Engineer: How does a nanobody grip a site where leucines and exposed backbone lie among charged side chains? That is the problem posed by this bacterial Cro/CI family transcriptional regulator.

The target is: MNEIVRSRLGELLSQRAISKGLGITPQAVNQWFSKSVIPPRFVLQLCELTGWKVIPHEIRPDLYPSTDDGLPETLRGTSHAEQSEV

The starting nanobody is: QVQLVESGGGLVQTGGSLRLSCAASGRTSDILEAGWFRQAPGKEREFVSSIFWHGGRTFYANSVKGRFTISRDNAKNTVYLQMNSLKAEDTAVYYCAADSLPSDNDEFGDDADYWGQGTQVTVSS

A model of the two together, with the target as the first chain:
Amino acid sequence: MNEIVRSRLGELLSQRAISKGLGITPQAVNQWFSKSVIPPRFVLQLCELTGWKVIPHEIRPDLYPSTDDGLPETLRGTSHAEQSEV
Amino acid sequence: QVQLVESGGGLVQTGGSLRLSCAASGRTSDILEAGWFRQAPGKEREFVSSIFWHGGRTFYANSVKGRFTISRDNAKNTVYLQMNSLKAEDTAVYYCAADSLPSDNDEFGDDADYWGQGTQVTVSS
């Protein structure tokens, strides 16, 4: 994930809140931020934890090449550009 | 702004069951964690249970583990506390509470962002 996305994610959720919400050790979460890489199996869970304010395309565009990829059906067709621009 | 309204309190016998509800309204998509605290007369308010609004991971105080179950209904923006095997020491006012995004504090506690009015639970022998 790029620096802008990493910064937005850190503003929404502390690393401790991510650790608690996902049941992942604080050390593992710290490595995610140090490397700016979210493991594939946690991308959707992390996005869900943010209430989809951060989407899979923003975190792993290599795995989710379209803005709707990985989104729940209730959010598909709601342009993420509307969320991102605000 | 999130508003929380509790319901489901009442009088129940020891060993009985009760289900509390907490209906959330307003900017409910901003909720990170929601749950329940309780306060018995003359005691400090204590944590009972919580659930992450998204993802649904749950937490329980040791005194209620195995007896209480927290859950969330996504369609109704409502959190439930199913209380089974009730004891006299469960008698308290039960408060619904929520923390919102962005996460300013890492702990769900007495400084939660939003609180309900409370609902009385009385367990009699």

Analyst: It has to cover the greasy parts without leaving polar groups buried and unpartnered. Every structure and binding outcome here is computed, not measured. Numbering runs sequentially along each chain, with no antibody scheme. Mutations are always in the binder, and each mutant is compared with the template, the best design so far.

Engineer: In CDR1, L32 rests against target L13 and L49. G55 in CDR2 grazes target E48, and D106 in CDR3 forms a salt bridge with target R16. Quick sanity check on L32R, G55P and D106N: gain, loss, or wash?

Analyst: A large predicted loss, with no reliable placement on the target. A charge among leucines, a stiffened loop or the missing bridge could each be responsible.

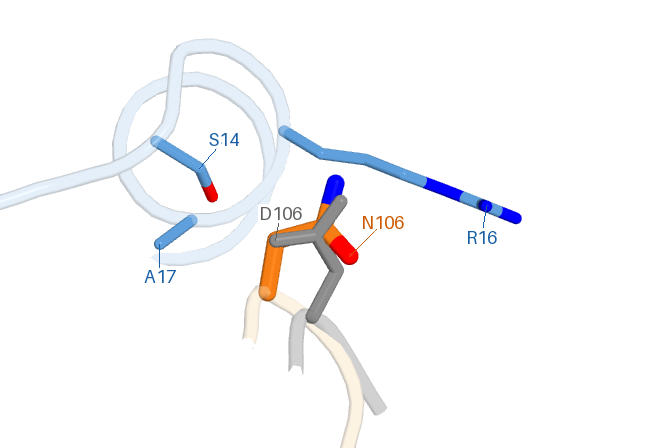
D106N beside target S14, R16 and A17, with the old side chain gray, the new one orange and the target's residues blue. Only one of the repeated predictions is pictured each time, with dashes for its possible hydrogen bonds; the description keeps to bonds found in a majority of the models.

Engineer: R57 in CDR2 hydrogen-bonds to the backbone of target K20 and touches G23. Say whether R57L raises binding.

Analyst: It doesn't; predicted binding falls. Leucine only brushes target K20, G21 and G23, and its inability to donate that hydrogen bond probably matters.

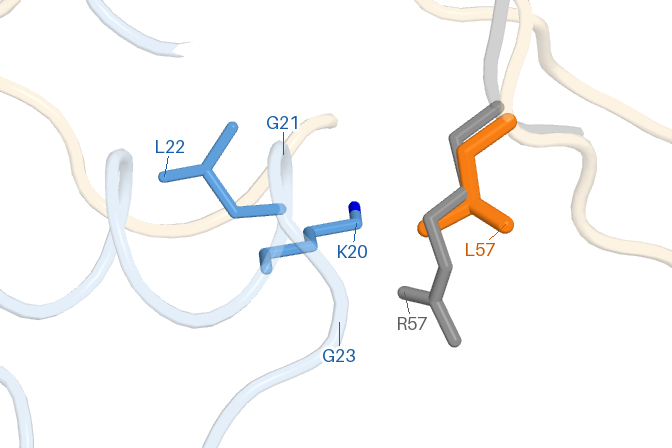
R57L beside target K20 through G23.

Engineer: P102 in CDR3 leans on target L12. Would P102S strengthen the grip?

Analyst: Yes, the modelled grip strengthens, and this becomes the template. Serine hydrogen-bonds to target E11's backbone and takes over from binder S103 in pairing with target L12's backbone. It likely helps that serine has the amide hydrogen proline lacks.

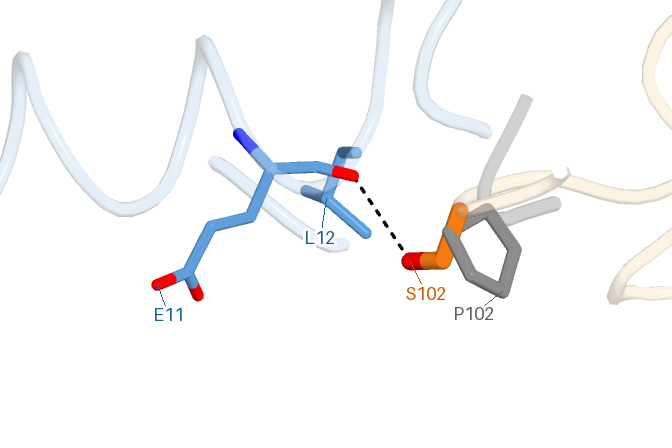
P102S beside target E11 and L12.

Engineer: In CDR2, S50 skims target K20 and F59 lies against it. L101 in CDR3 contacts target L13, T50 and K53. Is binding impaired by S50G, F59W and L101V?

Analyst: Yes, severely in the prediction, which finds no convincing complex. Valine may fall short or tryptophan may crowd, but their effects can't be separated.

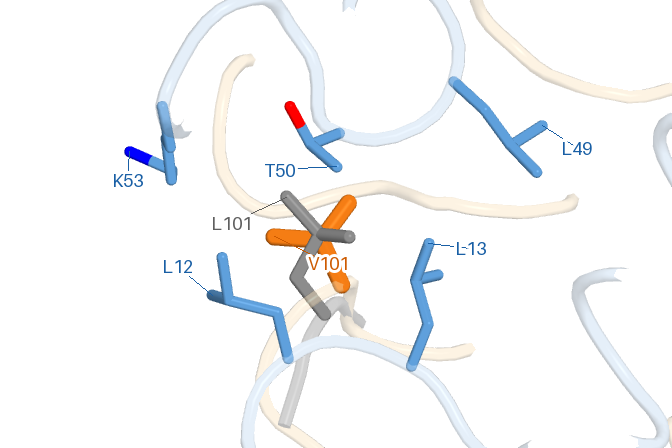
L101V laid onto the template's pose, near target L13, T50 and K53.

Engineer: R57 bonds to target K20's backbone, L101 meets target L13, T50 and K53, and E107 in CDR3 pairs with target R16. R57T, L101I and E107T: gain, loss, or wash?

Analyst: A large computed loss, without a dependable pose. Removing two polar contacts while reshaping a hydrophobic one may be too much.

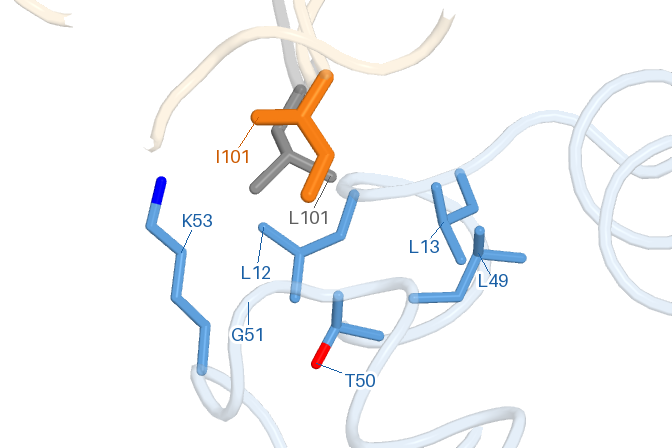
L101I near target L13, L49, T50 and K53.

Engineer: In CDR1, S29 grazes target K53 and D30 bridges to it. F52 in CDR2 covers target K20, G21 and L49. Say whether S29T, D30P and F52Y raise binding.

Analyst: They don't; predicted binding drops sharply, and no clear pose emerges. Proline might distort the loop, or the added hydroxyl might lack room.

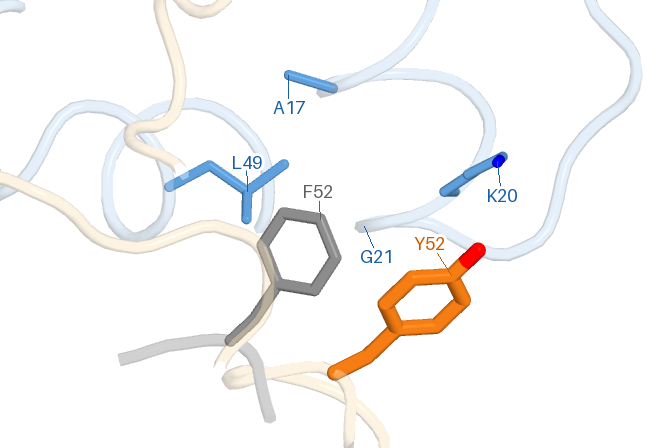
F52Y near target A17, K20, G21 and L49.

Engineer: S29 hardly reaches target K53, while E33 in CDR1 makes a salt bridge with target K20. Would S29Y with E33Q tighten the hold?

Analyst: No, the modelled hold weakens. Tyrosine still only skims target K53, and glutamine keeps no steady contact. The lost charge pair is the likelier cause, although binder E107 picks up target K20.

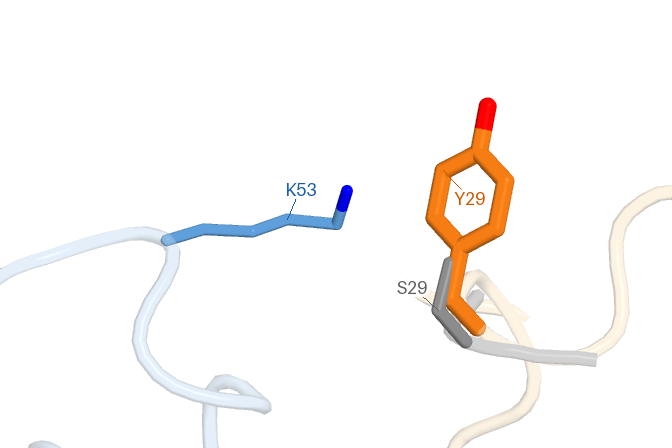
S29Y beside target K53.

Engineer: E107 lies against target R16 in a salt bridge. Is binding impaired by E107D?

Analyst: No, it's predicted to be preserved. Aspartate bridges to both target R16 and K20, but the extra pairing brings no clear benefit, so the template stays.

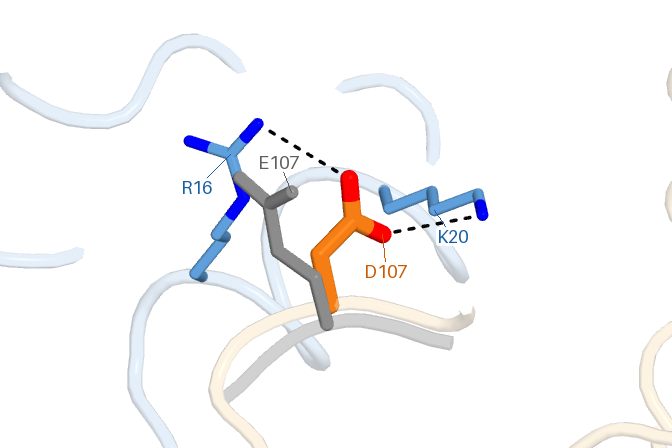
E107D with target R16 and K20.

Engineer: D30 pairs with target K53, L101 touches target L13, T50 and K53, and S102 bonds to the target backbone at E11 and L12. Quick check on D30E, L101V and S102W?

Analyst: A heavy predicted loss, with no trustworthy pose. Tryptophan may be too bulky so near the target's backbone, though L101V is again a suspect.

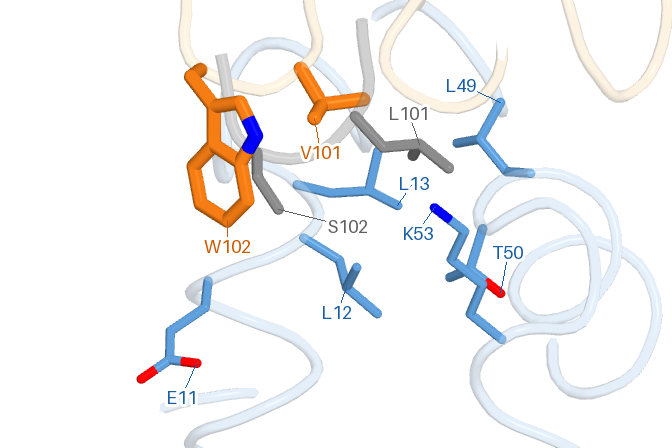
L101V and S102W near target E11, L12, L13 and T50.

Engineer: From those same L101 and S102 contacts, say whether L101Y with S102G raises binding.

Analyst: It does in the prediction, and both join the template. Tyrosine adds packing against target L49 and hydrogen bonds to the backbone of L49 and G51. Glycine keeps the backbone bond to target L12. Target K53 trades its bridge with binder D30 for a bond to binder S29's backbone. The ring plausibly fills the patch better, but glycine may contribute.

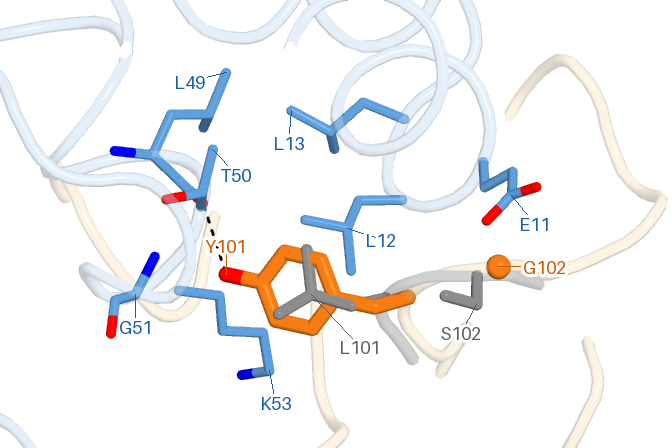
L101Y and S102G near target L12, L13, L49, G51 and K53.

Engineer: H54 in CDR2 sits against target E48, L49 and G51. Would H54Y strengthen the grip?

Analyst: No, computed binding stays roughly where it was, and histidine remains. Tyrosine touches target L49 and G51, so either ring seems adequate.

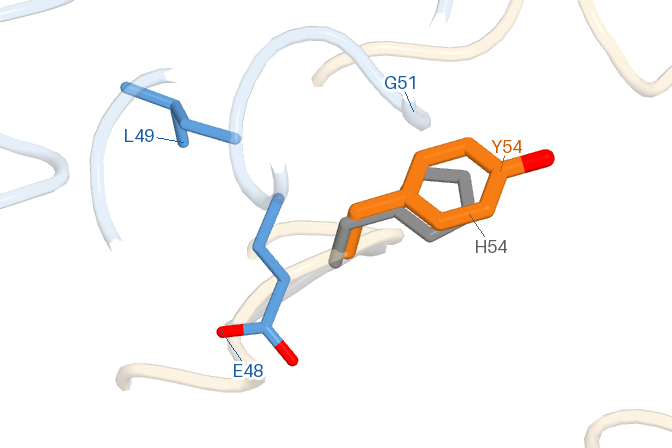
H54Y beside target E48, L49 and G51.

Engineer: F52 covers target K20, G21 and L49, and D106 bridges to target R16. Is binding impaired by F52E with D106N?

Analyst: Yes, it's predicted to be badly impaired, with no settled pose. Burying a carboxylate where a phenyl ring sat is probably costly, and the bridge goes too.

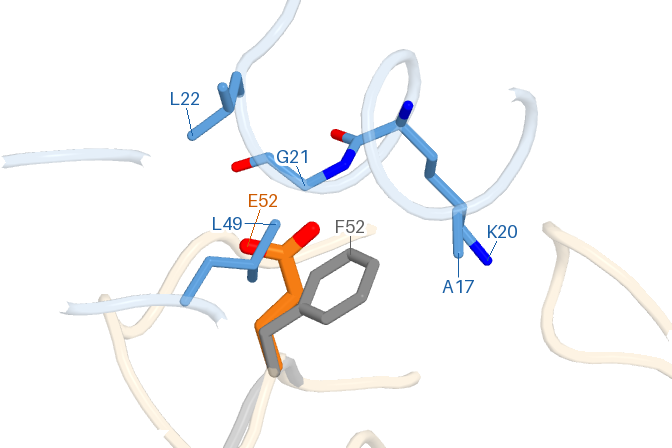
F52E laid onto the template's pose, near target K20, G21 and L49.

Engineer: Y101 contacts target L13, L49, T50 and K53 and bonds to the backbone of L49 and G51. Y101F: gain, loss, or wash?

Analyst: A predicted wash, so tyrosine stays. Phenylalanine loses both hydrogen bonds but keeps the packing and adds target L12, suggesting that the ring matters more than the hydroxyl.

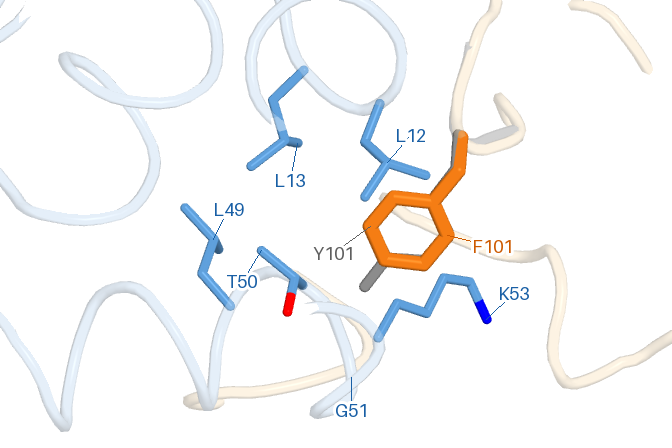
Y101F among target L12, L13, L49, T50 and K53.

Engineer: E107 now just rests against target R16. Say whether E107Q raises binding.

Analyst: It doesn't; modelled binding is flat, and the template stands. Glutamine hydrogen-bonds to target R16, so a charge here appears dispensable.

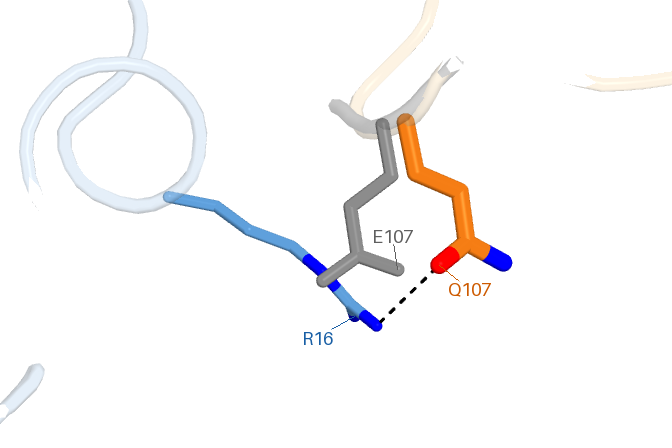
E107Q beside target R16.

Engineer: H54 touches target E48, L49 and G51, R57 holds target K20's backbone, and Y101 spans target L13, L49, T50 and K53. Would H54R, R57T and Y101L improve the grip?

Analyst: No, the expected grip weakens. Arginine and leucine both lose target L49, leucine makes no hydrogen bonds, and threonine bonds to target G21's backbone instead. Thinner coverage of L49 is one possible cause.

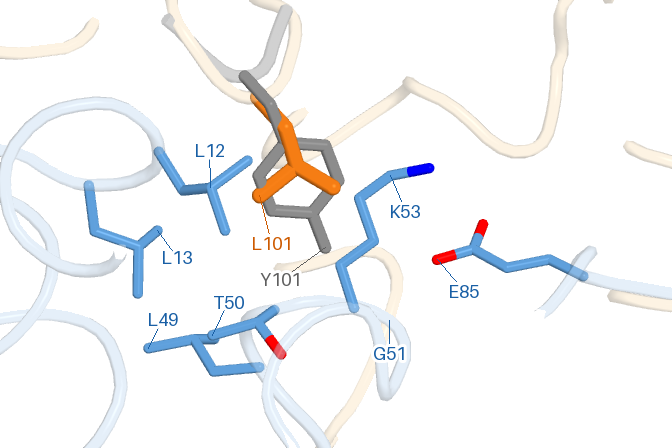
Y101L near target L13, L49, T50 and K53.

Engineer: L32 nestles against target L13. Is binding impaired by L32W?

Analyst: Yes, greatly, according to a prediction that can no longer place the binder reliably. The space likely suits leucine but cannot take an indole.

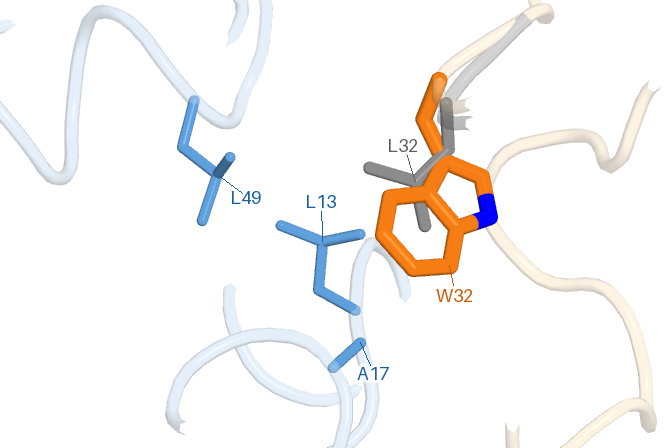
L32W near target L13, A17 and L49.

Engineer: G55 grazes target E48, D106 bridges to target R16, and E107 leans on that arginine. G55V, D106Q and E107D: gain, loss, or wash?

Analyst: A predicted gain, and all three enter the template. Valine lies against target E48 and L49. Glutamine gives up the bridge, bonds to target S14 and the backbone of L12 and S14, and touches A17. Aspartate merely brushes target K20. E107D alone was neutral on an earlier template, so the other two probably matter more.

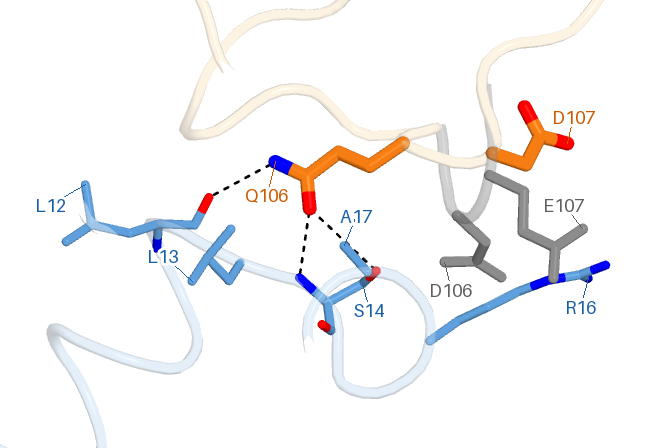
D106Q and E107D near target L12, S14, R16 and A17.

Engineer: S29's backbone bonds to target K53, F52 covers target K20, G21 and L49, and Y101 spans target L13, L49, T50 and K53. Say whether S29N, F52M and Y101R raise binding.

Analyst: They don't; computed binding falls steeply. Asparagine loses the bond, and methionine keeps only target G21. Arginine reaches the backbone of target L49 and T50 but brings charge beside L12 and L13. Losing both rings is a plausible explanation.

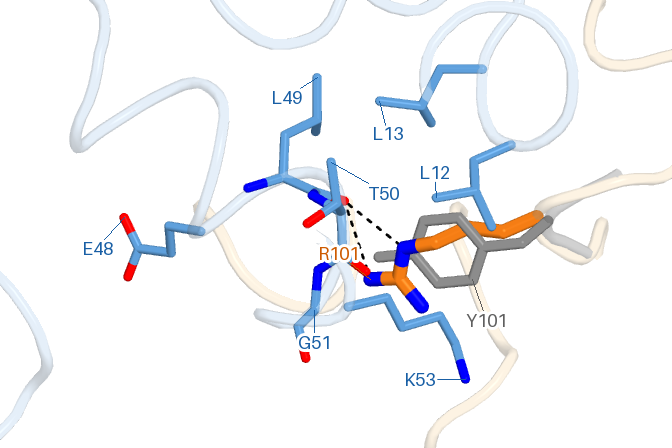
Y101R among target L12, L13, L49 and T50.

Engineer: Y101 has that same packing, plus its bonds to target L49 and G51. Would Y101H strengthen the grip?

Analyst: No, the predicted grip weakens. Histidine hydrogen-bonds to target K53 and L49's backbone, but packs against only L13 and T50. A smaller, more polar ring apparently covers this patch less well.

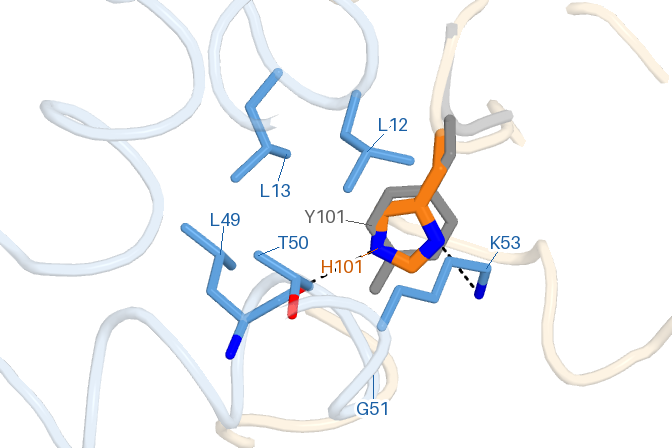
Y101H among target L13, L49, T50 and K53.

Engineer: Which design comes out best overall?

Analyst: The one carrying G55V, L101Y, P102G (by way of serine), D106Q and E107D. It is predicted to bind far better than the start, with a confidently modelled interface.

Its sequence is: QVQLVESGGGLVQTGGSLRLSCAASGRTSDILEAGWFRQAPGKEREFVSSIFWHVGRTFYANSVKGRFTISRDNAKNTVYLQMNSLKAEDTAVYYCAADSYGSDNQDFGDDADYWGQGTQVTVSS

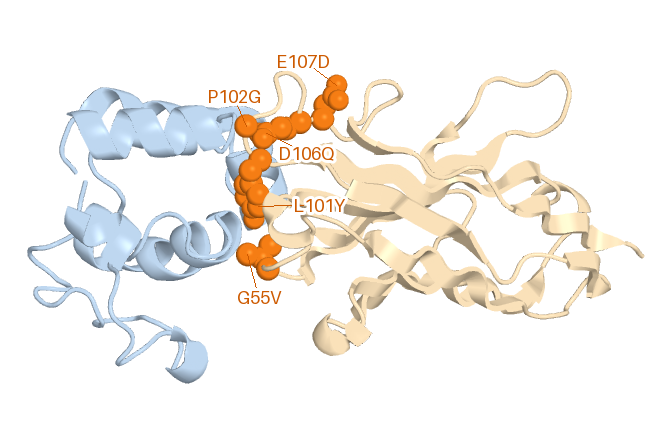
The whole final complex, with the target pale blue, the binder pale orange and side chains that differ from the start as orange spheres.

Engineer: So what does this target want from a binder?

Analyst: The predictions favor hydrophobic cover over target L13 and L49: tyrosine or phenylalanine at binder position 101, leucine at 32 and, judging from combined mutations, phenylalanine at 52 and valine at 55. They also favor hydrogen bonds to the target's backbone, from R57, glutamine at 106 and a small residue with a free amide hydrogen at 102. Binder E33 and F59 attend to target K20, while positions 54 and 107 tolerate similar residues.

They disfavor tryptophan at 32, leucine at 57, histidine at 101 and proline at 102. Charges at 32, 52 or 101 and beta-branched residues at 101 also look worth avoiding, though those appear only alongside other mutations.